Minibinder variants against a Hafniaceae tetratricopeptide repeat protein

The target was a tetratricopeptide repeat protein from Hafniaceae.

Target sequence: MLSYDAIVEKIEEGNKLHTAGMNKEALDIYFSLWDALEGESENIYDIDELRWLIRCIYNVYFSQHDYMSARKWVEKVFNCNIPERATSEIINLGRVYFELGMEKEAIEQFEKAYKKGKKRAFQGVDEKYLNFYLTHRK

Starting binder sequence: SKELREAVLDKFKRILRRFEAIGAEYNAAKGMGNESNAKEAARQWDSLSYTFEDFVKYELPKLQ

A model of the two together, with the target as the first chain:
């Protein structure tokens, strides 16, 4: 059974690879961890660290412009326990819908995030997403 | 009870360890000039802060 420290160390290893631009190698580490966690749990989404791991995988696919894969992974995160005030997962789903040309779905997610955190919900991502929402909102 | 106290303290330590990991990721990204990953680490820090807020609000009081 994986210890908490071993889970964190695997995520850190993948993060270092991703930051260095070694995307395939980063994904190999993250998927190795995912497979190990699936083998240990009847419901993987009860594992607190899974939300973090999913985000890491999403970030690699999004950075590669592989929005189909990014969508698959960001949709999984909503099976996790997400704090009510958190907006970054909602923004991440909206961004993927935007990049796939799914404008109605993107607007819906950006509206949810905007209601929770206004412009601050969009902090740290490309300004085009907030601008798109503000231009197309009702 | 002792078991409840130990479980709450264990979760507190786990949250702190995650903050430490995310902070290290931010510093590494800044050191490499990877501004995109530094911004993402900052977003992850903010997201974990909401998890910590929920812990303080709903779980710490169980020790009283």

All structures and effects on binding described here were computed by a structure prediction model, and none was measured in a laboratory.

The first variant carried E25N, in the binder's first helix, and its predicted binding was stronger. E25 had rested against the target's N15 and hydrogen-bonded to it. The shorter, neutral asparagine stayed against that residue but made its hydrogen bond to the target's T19, which may have been a better-placed partner. This variant became the running best, and the following swaps were made on it.

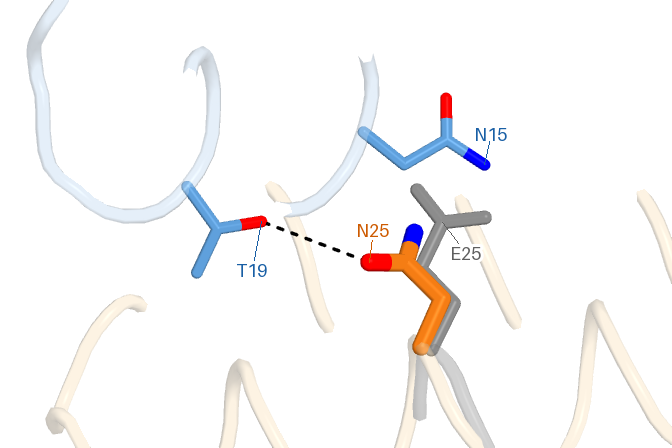
E25N is shown with the old side chain in gray, the new one in orange and the target's N15 and T19 in blue. Here and below, any dashes link polar atoms that lie close in one sampled model; only those that persist from model to model count as bonds in the text.

D54Y, in the second helix, was predicted to diminish binding. D54 had only grazed the target's P83 and E84, and the tyrosine found no lasting partner, although the binder's E53 settled against the target's R85. These small changes did not explain the decline, and the aspartate stayed.

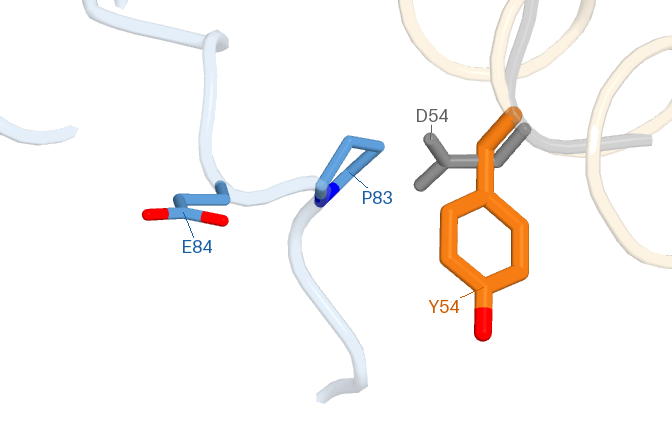
D54Y is shown beside the target's P83 and E84.

With R43T, also in the second helix, computed binding went down. Despite lying near the target's positively charged R55 and R95, the arginine had hydrogen-bonded to the target's N92 and S88 backbone and lain against its G124 and V125. Threonine only skimmed this area, so the lost reach probably cost more than any relief from charge repulsion returned.

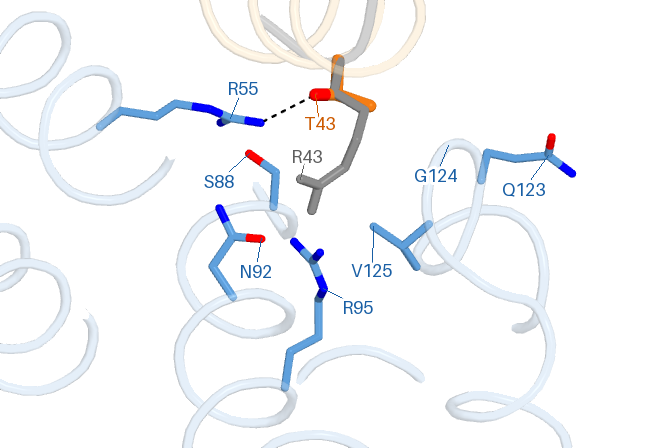
R43T appears among the target's R55, S88, N92, R95, Q123, G124 and V125.

A21L, in the first helix, left predicted binding about the same and was not kept. Alanine had fitted against the target's E12 and W52, whereas leucine made only glancing contact with its V8 and W52. The binder's R17 lost its salt bridge to the target's E12, while the binder's D46 gained one to the target's R120. Losses and gains may have balanced.

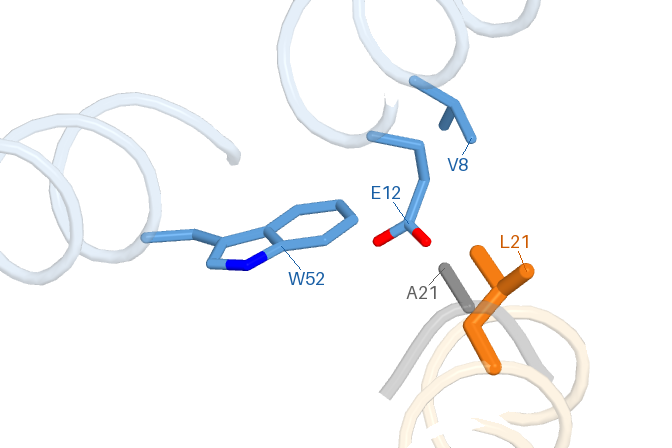
A21L is drawn with the target's V8, E12 and W52.

Predicted binding was far weaker after R14E, in the first helix. R14 had formed a salt bridge with the target's E49 and met its Y4 through packing and a backbone hydrogen bond. The variant could not be placed reliably on the target, so its contacts were unknown, but repulsion between the new glutamate and the target's E49 was a likely cause.

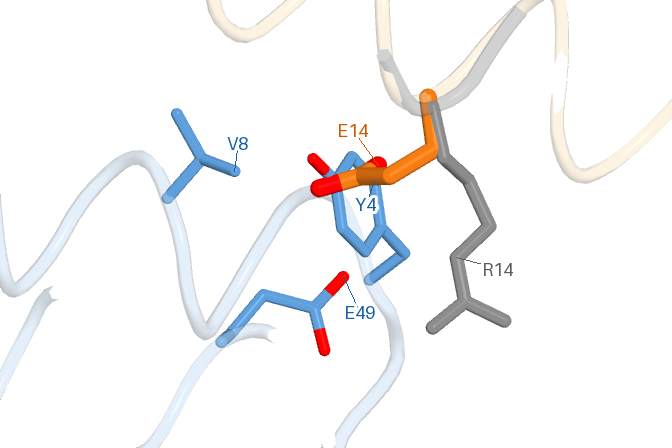
R14E is laid onto the earlier design's pose, near the target's Y4, V8 and E49.

The second-helix swap N37K lowered computed binding. N37 had hydrogen-bonded to the target's T19, while lysine simply lay against the target's H18 and T19. The binder's nearby loop residue N34 also lost its bond to the backbone of that threonine. The long side chain may have unsettled this polar patch, and new salt bridges elsewhere apparently did not compensate.

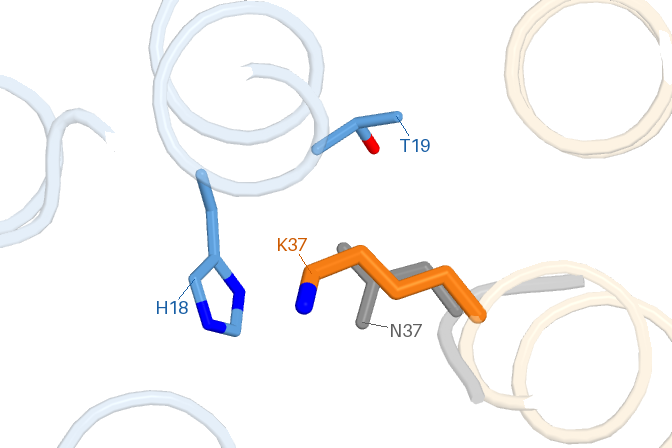
N37K is shown next to the target's H18 and T19.

A28L, in the first helix, made no appreciable difference to predicted binding. Alanine had scarcely reached the target's T19, and leucine made fuller contact with both that residue and the target's K16. Extra hydrophobic bulk against these polar residues seemed to offer little, and the running best stood.

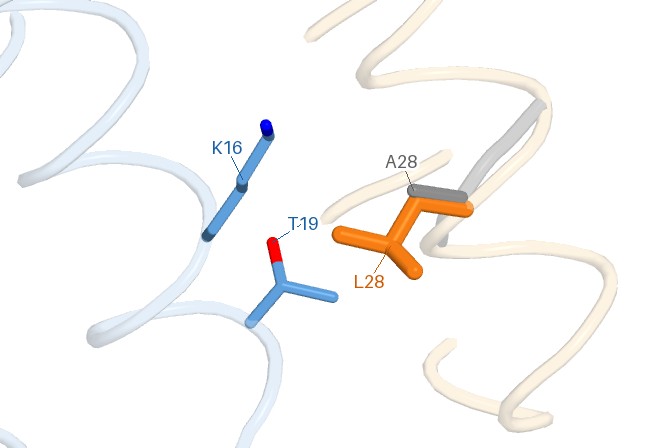
A28L appears with the target's K16 and T19.

R43K was predicted to diminish binding. Lysine preserved the positive charge and the contact with the target's G124 and V125, but made neither hydrogen bond to its S88 and N92. It remained close to the target's R55 and R95, so it plausibly paid the same electrostatic price without the bonding that arginine's guanidinium group supplied.

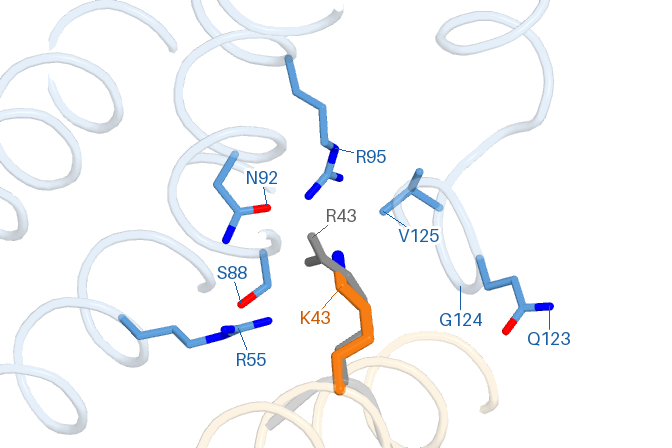
R43K is drawn among the target's R55, S88, N92, R95, Q123, G124 and V125.

Computed binding went down with A21I. Isoleucine sat against the target's V8 and W52, giving up alanine's contact with the target's E12. The binder's I22 came away from the tryptophan, and its N25 lost the hydrogen bond to the target's T19. Unlike leucine, isoleucine branches right beside the backbone, which may have been harder to accommodate here.

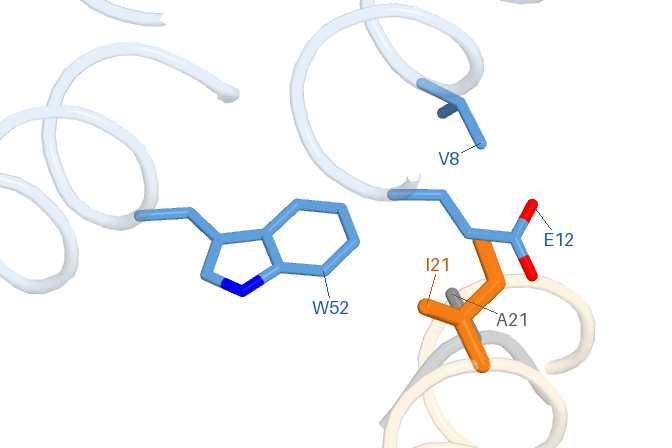
A21I is shown with the target's V8, E12 and W52.

For R43Y, predicted binding was weaker. Tyrosine kept the hydrogen bond to the target's N92 and contacted its R55, S88, G124 and V125, but lacked the bond to the S88 backbone. The binder's S47 also switched partners, from the target's R51 to its R55. All three replacements for R43 had lost that backbone bond, suggesting that it was part of arginine's advantage.

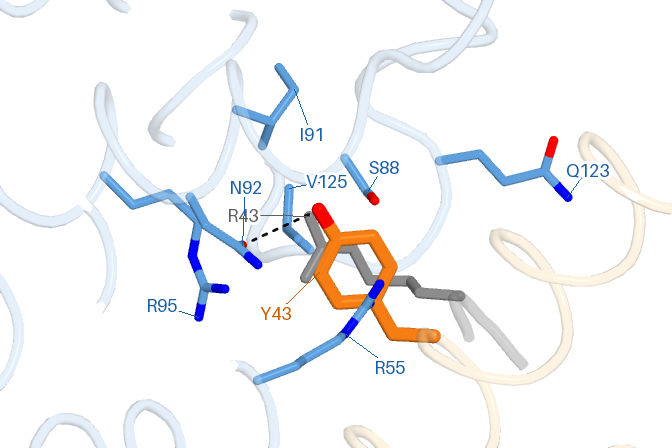
R43Y appears amid the target's R55, S88, I91, N92, R95, Q123 and V125.

N37S left computed binding essentially level and was not carried forward. Serine touched the target's T19 without the hydrogen bond that asparagine had made. That bond therefore looked dispensable, and the earlier decline with lysine more likely reflected its length or charge.

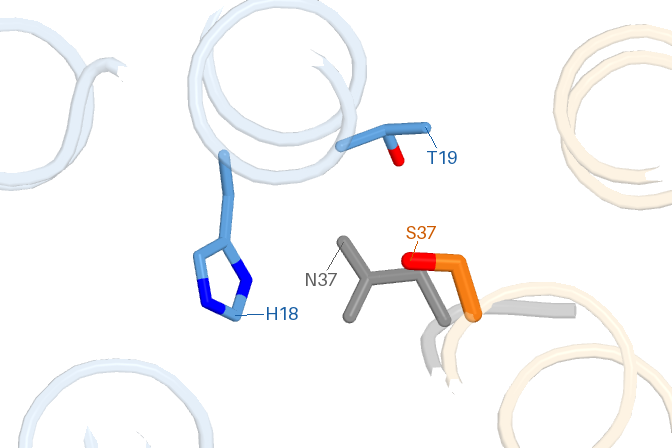
N37S is drawn beside the target's H18 and T19.

A21T was predicted to diminish binding greatly. Threonine retained alanine's contacts with the target's E12 and W52 and added a hydrogen bond to the glutamate. However, the binder's R17 moved its salt bridge from the target's E12 to its D5, and the binder's I22 and N25 lost the same contacts as with A21I. Branching beside the backbone, which also suits helices poorly, was again a plausible cause, though the contacts did not explain why this drop was so large.

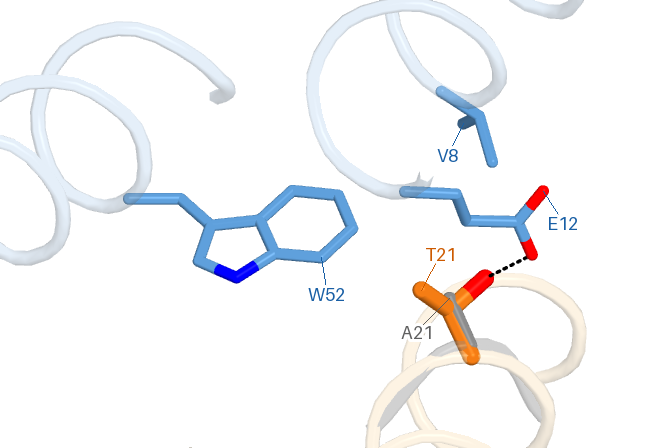
A21T appears alongside the target's V8, E12 and W52.

With Y50E, in the second helix, predicted binding was about unchanged. Tyrosine had lain across the target's loop residues P83, R85 and A86. Glutamate contacted only the arginine, adding a backbone hydrogen bond, and the binder's D54 gained a salt bridge to the same residue. Polar contacts seemed to stand in for aromatic packing, and the swap was not adopted.

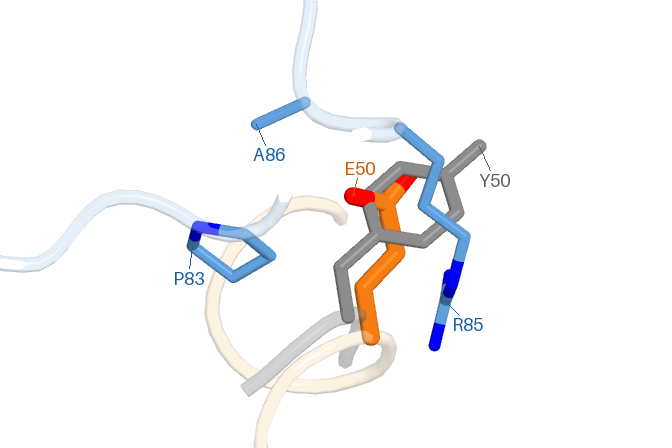
Y50E is shown by the target's P83, R85 and A86.

Computed binding held roughly steady with M32A, at the end of the first helix. Methionine had covered the target's T19 and A20, while alanine only brushed the threonine, and the binder's N25 lost its hydrogen bond there. The methionine's packing appeared to contribute little, though the running best retained it.

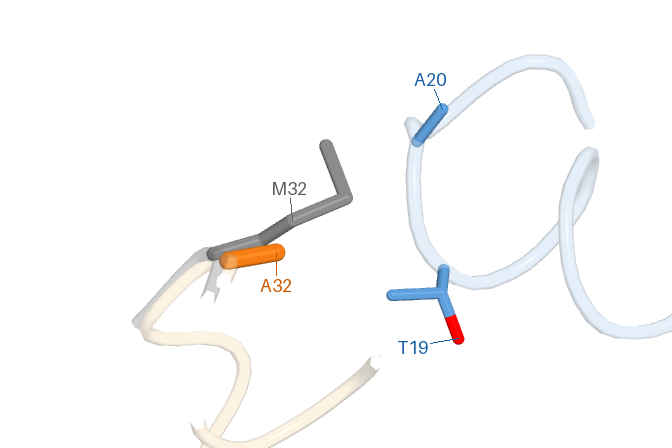
M32A is drawn with the target's T19 and A20.

E40K, in the second helix, sent computed binding sharply down. E40 had formed a salt bridge with the target's R55 and a hydrogen bond with its N59. No dependable bound arrangement emerged for the variant, but the charge reversal would presumably have turned attraction to that arginine into repulsion.

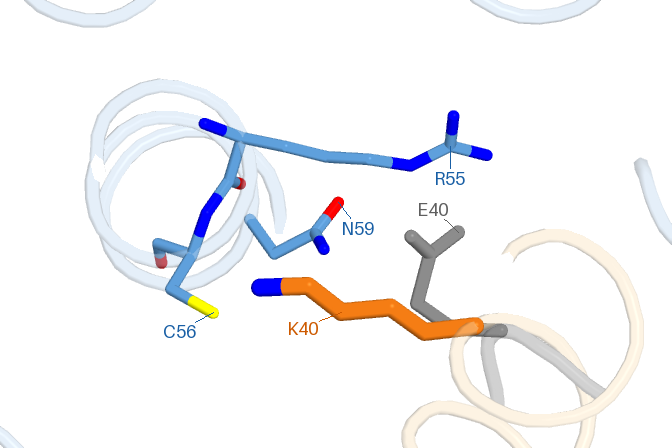
E40K is overlaid on the earlier design's pose, with the target's R55, C56 and N59.

Predicted binding was much weaker with D54L, and the binder's position on the target became uncertain. The aspartate's faint contacts with the target's P83 and E84 did not account for this. Since tyrosine had also lowered predicted binding, an acidic residue here may have helped through longer-range attraction, perhaps to the target's R85, or by supporting the binder's own fold.

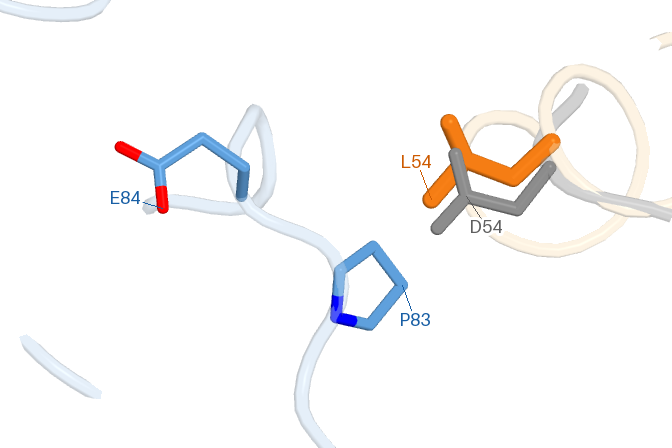
D54L is laid onto the earlier design's pose, beside the target's P83 and E84.

E40L was predicted to diminish binding severely, and it yielded no trustworthy model of the complex. Leucine could supply neither the salt bridge to the target's R55 nor the hydrogen bond to its N59. Because a neutral residue also caused a large drop, the loss of the glutamate seemed to matter even without added repulsion.

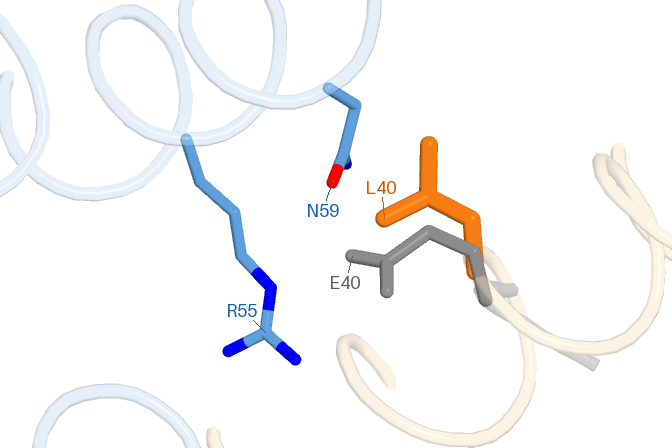
E40L is superimposed on the earlier design's pose, near the target's R55 and N59.

R18I, in the first helix, was predicted to boost binding. In the running best, R18 had leaned only on the target's W52, whereas isoleucine nestled against its D48, E49 and W52. A compact hydrophobic side chain apparently fitted beside the tryptophan better than a flexible charged one, despite the acidic neighbours. Farther away, the binder's N37 gained hydrogen bonds to the target's H18 and N59, its E40 lost the bond to that asparagine, and contact with the target's Y4 loosened. The swap was kept.

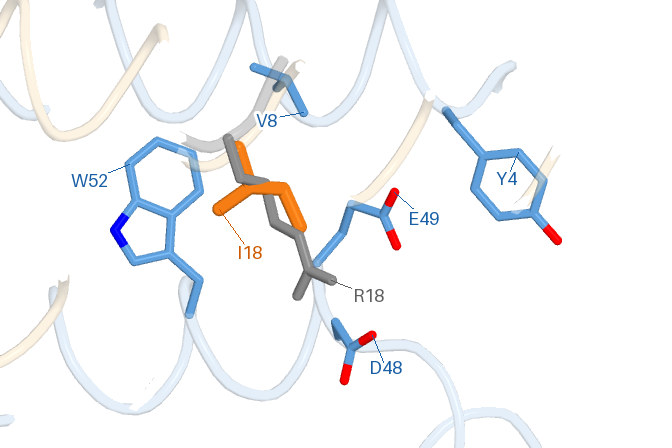
R18I is shown with the target's Y4, V8, D48, E49 and W52.

The best design overall combined E25N and R18I. Its predicted binding was far stronger than that of the starting design, and its interface was modelled with confidence.

Final binder sequence: SKELREAVLDKFKRILRIFEAIGANYNAAKGMGNESNAKEAARQWDSLSYTFEDFVKYELPKLQ

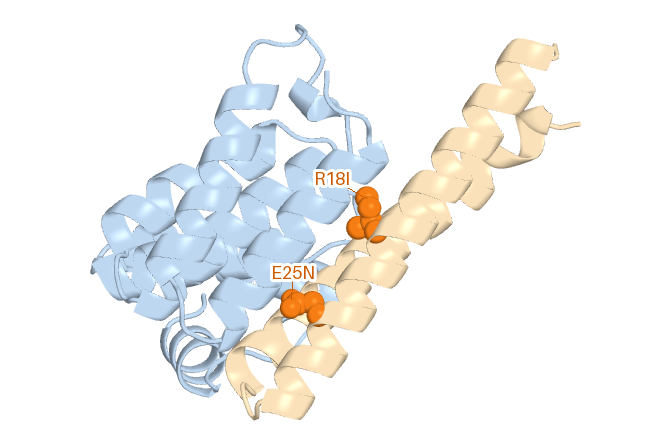
The whole final complex is shown with the target in pale blue, the binder in pale orange and the side chains that differ from the start as orange spheres.

On the binder's first helix, the predictions favored arginine at 14 to pair with the target's E49, isoleucine at 18 and a small alanine at 21 against its W52, and asparagine at 25 beside its N15 and T19. On the second helix, they favored glutamate at 40 opposite the target's R55, arginine at 43 to bond with its N92 and S88 backbone, and aspartate at 54 despite little direct contact. Binder positions 28, 32 and 50 each tolerated the one alternative tried, and 37 accepted serine.

The changes to avoid, by these predictions, were charge reversal at binder position 14, loss of the acid at 40 or 54, threonine or isoleucine at 21, lysine at 37, and replacement of arginine at 43, even by lysine.